The target is a bacterial catechol 2,3-dioxygenase: MANNGPKSGTGNPRGAPRRGLWRRGLAEAFGSRGMTLNIDHVALNAVSLEKEVQFFVDFLGLEILQKWESPRQAYVGSKEGPVIGLIENPDYDGSVFTMAHLAFSVPESEFDGWVKKINESDLPVIAGPREQRGGRTILFRTPSKNIVEVCYPEARKTIEQKAY

The starting design is a 63-residue minibinder: MEQVRRTLTYLEGQARQLDNKGDRREALRLLRELRRAVNRGEVTEAQANEGLERIAFSYIYDV

The two are predicted to dock like this:
């Protein structure tokens, strides 16, 4: 309840009801713990939509969730995982420097199998396998040159307990 | 090559601040070698950017 704009007396002033400043009342009512915001999806360029979808489905083991033909786009993912949008853009130039990437966590016991699969593919490895955050990681490019990471443990399990 | 040179300078600054001594030393060594290759015209812009990404993800960043 954001009803903490104290007003003089019990009577309302004659004008229209005062709307409390949204920030003050809403912050107290909701608190940071009471609000929920989740990533709904991320979207990536796909130089060839078909090849990029094939990567996410056949190489990573995700599913096609939806496809569009006009304009050409797709959602890939799993029932309970994040939704990844793929938007066809033949002019996307993945050779321009970027640190933007998408990371998938895997069980530690499966990590070496992923390294083997990646290394046996034609997909370029950018970094790894190497130690990171108490586990290991490998980063490589998709057919559209998007950057994908496979790692363990989940980033959430590695977060240090600090005030920021 | 303007962006490549700006990125080189930025990553050098980040590498100097690394706590891990081995990563700091190796990142700075590789950045210096890449800067020399850029200055000598020995790499394309695409090759230079690939090198910058390799250095950044191998030694500098943990995200």
């Amino acid at each position: 309840m954001a009803n903490n704009g104290p007003k003089s007396g019990t009577g309302n002033p004659r004008g229209a009801p005062r709307r409390g400043l949204w920030r003050r009342g809403l912050a107290e009512a909701f608190g940071s713990r009471g609000m929920t915001l989740n990533i709904d999806h991320v979207a990536l360029n796909a130089v060839s939509l078909e090849k990029e979808v094939q990567f996410f489905v056949d190489f990573l083991g995700l599913e096609i969730l939806q496809k569009w033909e006009s304009p050409r786009q797709a959602y890939v993912g799993s029932k309970e995982g994040p939704v990844i949008g793929l938007i066809e853009n033949p002019d996307y130039d993945g050779s321009v420097f970027t640190m933007a990437h998408l990371a998938f966590s895997v069980p530690e016991s499966e990590f070496d199998g992923w390294v083997k699969k990646i290394n046996e593919s034609d997909l370029p490895v950018i970094a790894g396998p190497r130690e990171q955050r108490g586990g290991r990681t490998i980063l490589f490019r998709t057919p559209s040159k998007n950057i994908v990471e496979v790692c363990y443990p989940e980033a959430r399990k590695t977060i240090e307990q600090k005030a920021y | 090559m303007e962006q490549v040179r700006r990125t080189l300078t930025y990553l050098e600054g980040q590498a100097r601040q690394l706590d891990n001594k081995g990563d700091r030393r190796e990142a700075l060594r590789l950045l210096r070698e890449l800067r020399r290759a850029v200055n000598r015209g020995e790499v394309t812009e695409a090759q230079a950017n690939e090198g910058l990404e390799r250095i950044a993800f191998s030694y500098i960043y943990d995200v």

The binder meets the site mainly through its third helix and the tail that follows. Its Thr7, Asn49, Leu52 and Glu53 surround the target's loop residue Phe97, while its Phe57 sits in a pocket formed by Met99, His101, Ile126, Leu139 and Ile147. The tail runs past the target's Arg130, Gln132 and Arg133.

All structures and binding effects here come from computation, not measurement. Each trial changes the reference, the best design so far, and is compared with it.

What do S58T in the third helix and Y61N in the tail do?

Prediction: Binding is improved, and this design becomes the reference. Thr58 keeps the backbone hydrogen bond to the target's Arg130. Asn61 still touches the target's Met99, but its backbone bonds to Gln132 instead of Arg130. Binder Ala56 gains contact with Phe97 and Met99, while binder Asp62 loses its salt bridge to Arg130. Closer seating of the helix may outweigh that loss, though neither change is isolated.

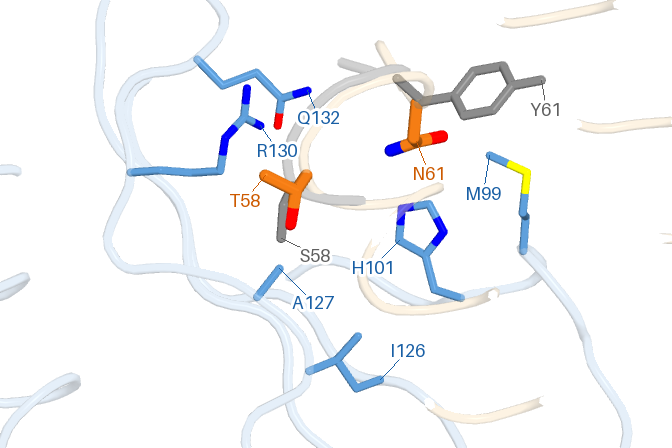
S58T and Y61N near the target's Met99, Arg130 and Gln132, with old side chains gray, new ones orange and target residues blue. Only one of the repeated predictions is pictured each time, with dashes for its possible hydrogen bonds; the text follows the consensus of the predictions, so the two can differ.

How does L11A in the first helix fare with N61D?

Prediction: The pair gives a poorer predicted binder. Ala11 loses the contact that leucine makes with the target's Phe97. Asp61 keeps asparagine's contacts but brings a negative charge near the target's Glu149. Lost packing and repulsion could both contribute.

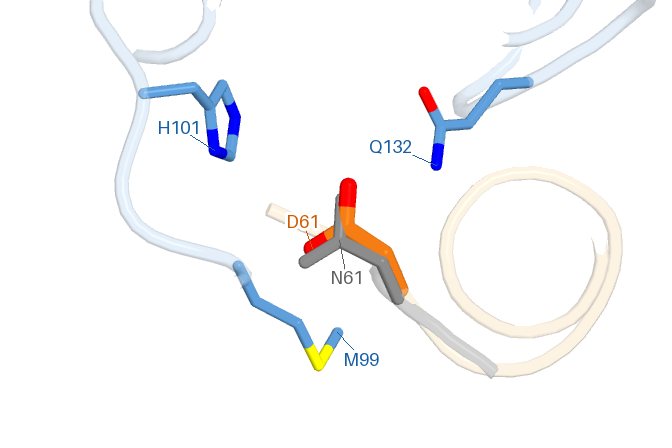
N61D near the target's Met99, His101 and Gln132.

What follows from L11I and F57D?

Prediction: Predicted affinity is far lower. No reliable bound structure emerges, so new contacts cannot be read. Aspartate replacing a ring in the largely hydrophobic pocket is a likelier cause than isoleucine replacing leucine beside the target's Phe97.

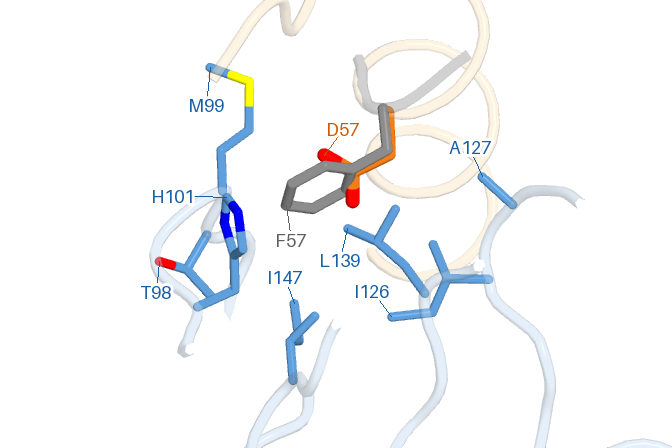
F57D with the target's Met99, His101, Ile126, Leu139 and Ile147.

What about Q3V, near the binder's start, with F57L?

Prediction: Predicted binding is reduced. Val3 gives up glutamine's faint contact with the target's Val96 and Phe97. Leu57 retains the pocket's hydrophobic contacts but misses His101, suggesting that hydrophobicity alone does not replace the ring.

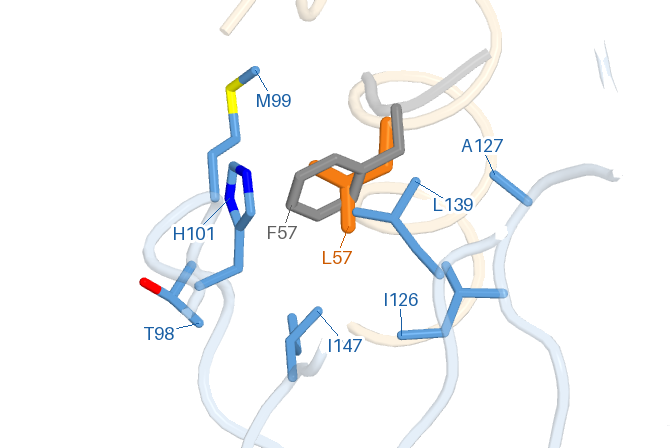
F57L among the target's Met99, His101, Ile126 and Leu139.

How do N49F and T58V affect the third helix's contacts?

Prediction: Together they are predicted to be harmful. Phe49 still lies against the target's Val96 and Phe97 but loses asparagine's hydrogen bond to the Ser95 backbone. Val58 keeps its backbone bond to Arg130 and adds packing there, so the missing Ser95 bond is the more visible cost.

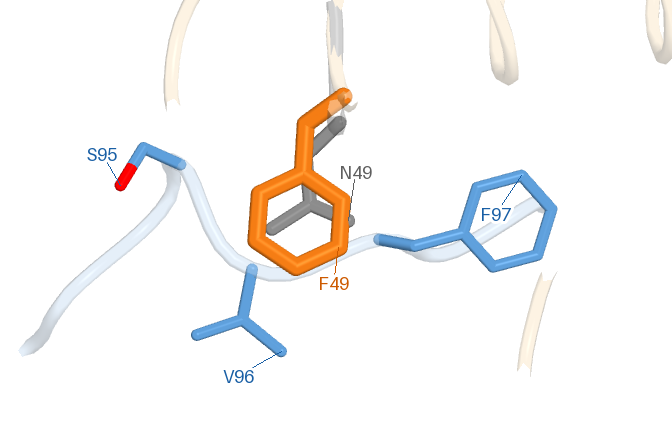
N49F beside the target's Ser95, Val96 and Phe97.

What happens with two tyrosines, L11Y and F57Y?

Prediction: Predicted binding is essentially unchanged. Tyr11 takes over leucine's contact with the target's Phe97. Tyr57 keeps the pocket contacts and adds hydrogen bonds to His101 and the Met99 backbone. Losses elsewhere, including binder Ala56's contact with Phe97, may offset these gains.

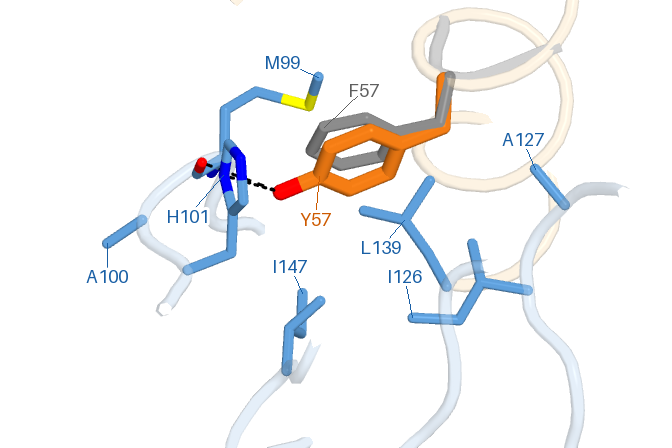
F57Y near the target's Met99, His101 and Ile126, with the old binder laid onto the new pose.

How does the tail respond to D62N and V63A?

Prediction: The pair is predicted to be harmless, with no clear gain. Asn62 keeps the bond to the target's Arg133, and Ala63 keeps the bond to His101 while adding one to Arg133. These are backbone hydrogen bonds, which may explain the tolerance.

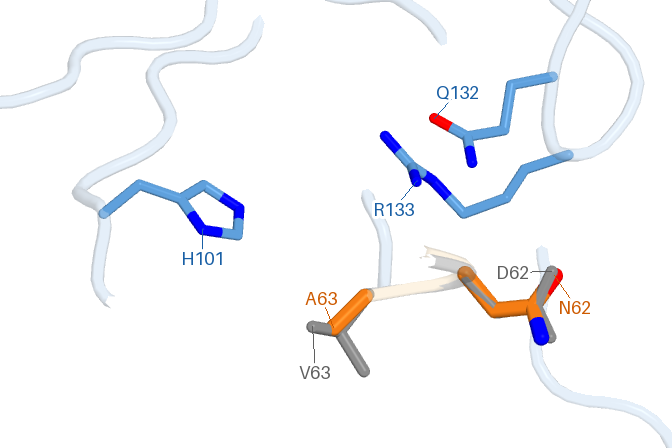
D62N and V63A near the target's His101, Gln132 and Arg133.

What is the effect of E53M and F57W?

Prediction: Predicted affinity stays about level. Glu53 touches the target's Phe97, bonds to the Thr98 backbone and forms a salt bridge with Arg141. Met53 trades those polar links for packing on Thr98, Ile126 and Ile147, and binder Glu50 takes over the salt bridge. Trp57 still reaches His101 but loses Ile147. Gains and losses may cancel.

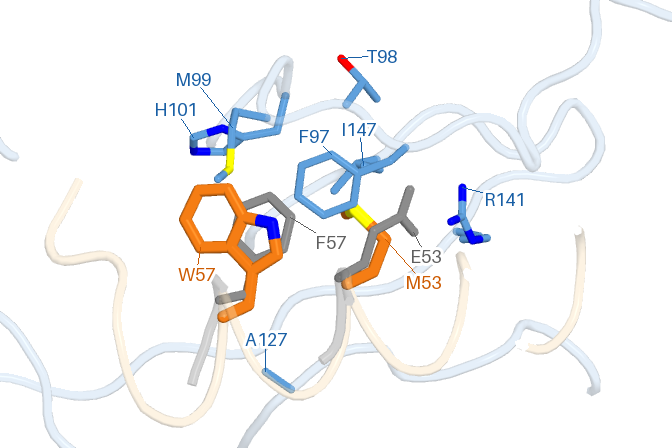
E53M and F57W near the target's Phe97, Met99, His101 and Arg141.

What if E53D accompanies F57Y?

Prediction: This is a poorer predicted binder. The shorter Asp53 keeps the salt bridge to the target's Arg141 but loses Phe97 and Thr98. Tyr57 fills the pocket and bonds to the Thr98 and Met99 backbones. Since tyrosine is tolerated alongside L11Y, suspicion falls on aspartate: charge alone seems insufficient at position 53.

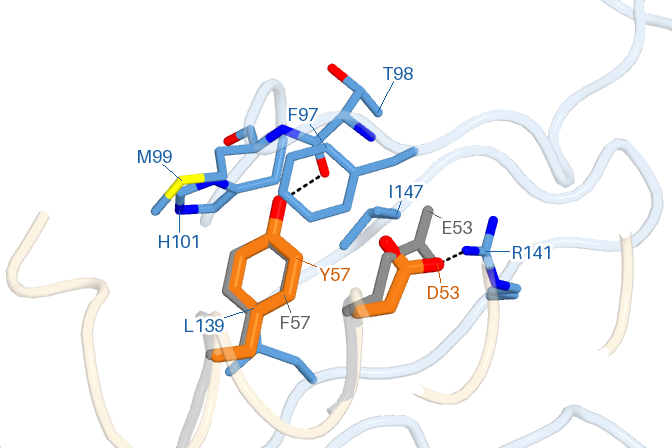
E53D and F57Y near the target's Phe97, Thr98, Met99 and Arg141.

Where do R54L and F57M lead?

Prediction: They lead to lower predicted affinity. Leu54 touches the target's Ala127 but cannot make arginine's hydrogen bond to the Ile126 backbone. Met57, like leucine in that position, misses His101. Either loss could matter.

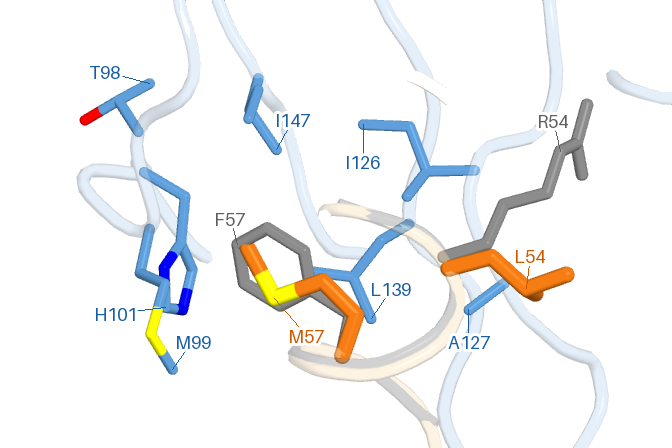
R54L and F57M near the target's His101, Ile126 and Ala127.

How does the site receive E53W and T58Y?

Prediction: Modelled binding is reduced. Trp53 spreads over the target's Ser95, Val96, Phe97, Arg141 and Ile147 and keeps the Thr98 bond, but the salt bridge goes without replacement. Tyr58 leans on Arg130 yet loses the backbone bond to it. The extra surface apparently does not repay these losses.

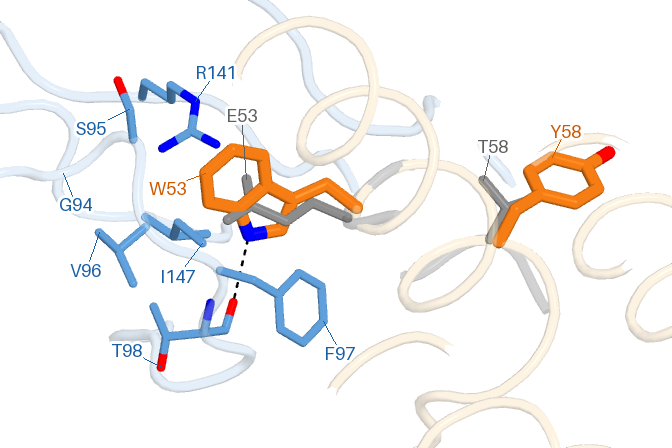
E53W and T58Y, with the target's Val96, Phe97, Arg141 and Ile147.

What comes of Q3Y with N61W?

Prediction: The result is a much poorer predicted binder. Tyr3, like glutamine, only grazes the target's Val96 and Phe97. Trp61 keeps asparagine's contacts and also reaches Phe97, while binder Ala56 loses both Phe97 and Met99. That contact is also absent with the original Tyr61, so a large ring here may keep the helix from settling.

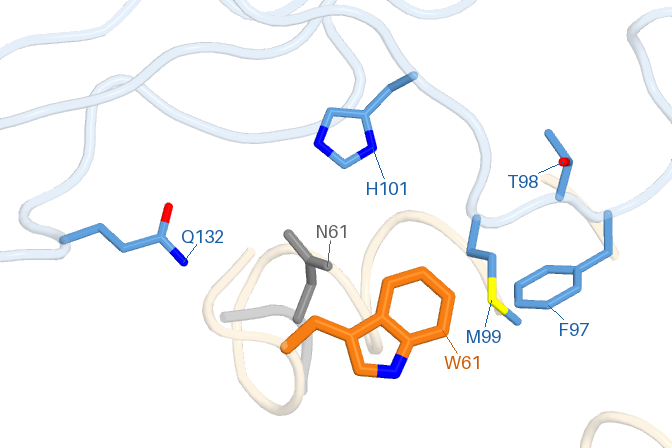
N61W near the target's Phe97, Met99 and Gln132.

What does L11R do in combination with D62N?

Prediction: The combination is predicted to be very harmful. Arg11 still touches the target's Phe97 and Asn62 still bonds to Arg133, but binder Asn49, Ala56 and Val63 lose contacts with Val96, Phe97 and His101, respectively. D62N is tolerated alongside V63A, which points to the new charge beside Phe97, although the contacts do not explain so large a drop.

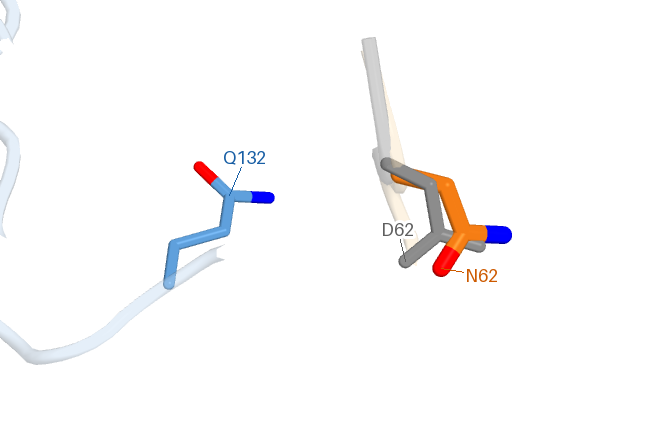
D62N beside the target's Gln132.

How do L52M and T58W compare with the reference?

Prediction: Predicted binding is about the same. Met52 replaces leucine against the target's Phe97. Trp58 adds packing along Ala127, Gly128 and Arg130 and, unlike tyrosine, preserves the backbone bond to Arg130. There seems to be room for bulk here, with no evident reward.

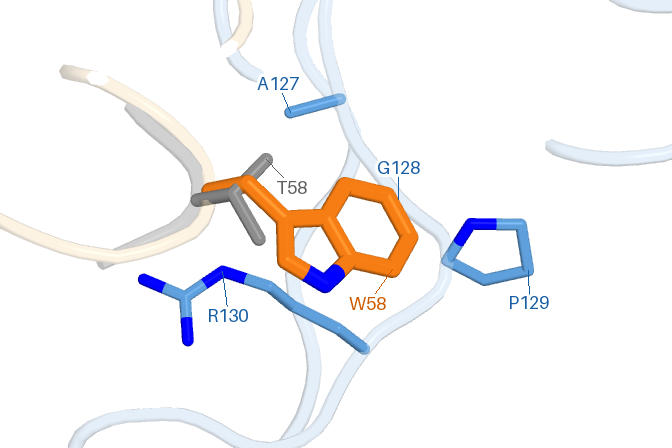
T58W along the target's Ala127, Gly128, Pro129 and Arg130.

What results from Q3R and V63F, at opposite ends of the binder?

Prediction: Predicted affinity is lower. Arg3 rests against the target's Val96, which glutamine only brushes. Phe63 packs against His101 in place of valine's backbone hydrogen bond, possibly a poor exchange.

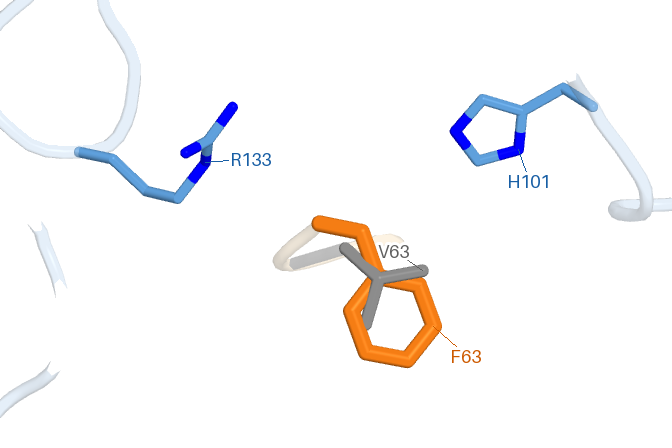
V63F near the target's His101 and Arg133.

And what if Q3R is paired with E53V?

Prediction: This is a much better predicted binder and becomes the reference. Arg3 makes only faint contact with the target's Val96. Val53 gives up glutamate's polar links and packs between Phe97 and Ile126, while binder Glu50 takes up the salt bridge to Arg141. Methionine produces a similar handover without a net gain alongside F57W, so valine's compact shape may matter. Valine is the likelier contributor, but Q3R may share the credit.

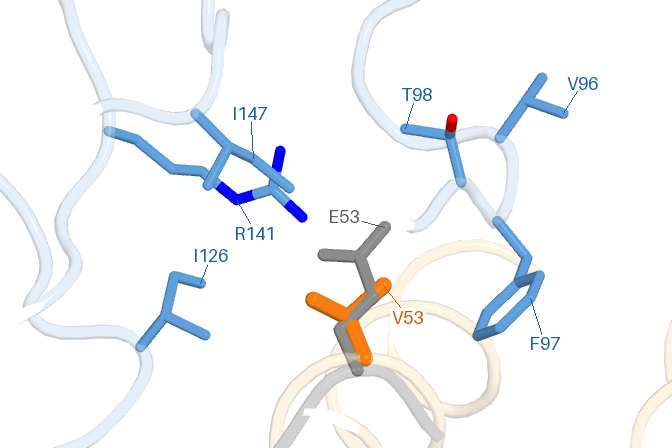
E53V near the target's Phe97, Ile126 and Arg141.

The best design overall carries Q3R, E53V, S58T and Y61N. It has a confidently modelled interface and far higher predicted affinity than the start.

Its sequence is: MERVRRTLTYLEGQARQLDNKGDRREALRLLRELRRAVNRGEVTEAQANEGLVRIAFTYINDV

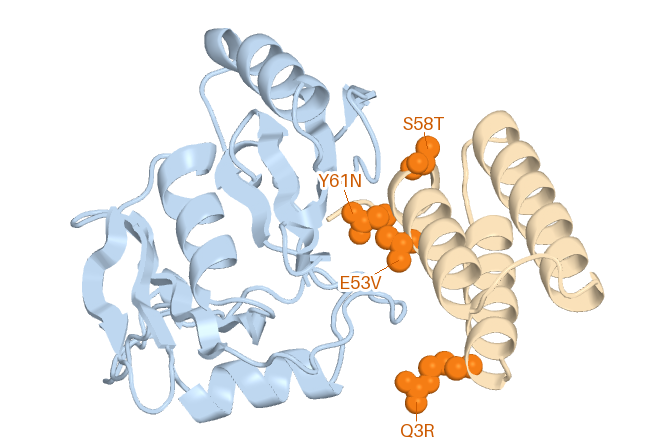
The final complex, with the target pale blue, the binder pale orange and side chains that differ from the start as orange spheres.

For this target, the predictions favor an aromatic ring at binder position 57, reaching His101 as well as the pocket's hydrophobic walls. Phenylalanine serves, and tyrosine and tryptophan appear tolerated. Around the target's Phe97, they favor close, uncharged packing from Thr7, Leu11, Leu52, Ala56 and a compact hydrophobic residue at 53, with Glu50 pairing with Arg141. They also favor Asn49 and Arg54, which hydrogen bond to the target's backbone, a residue at 58 that preserves the backbone bond to Arg130, and a small, neutral residue at 61.

Because changes come in pairs, what to avoid is inferred. The predictions disfavor a nonaromatic residue at 57, especially aspartate; alanine or arginine at 11; aspartate or tryptophan at 53 or 61; and a bulky ring at 49 or 63 that costs a hydrogen bond.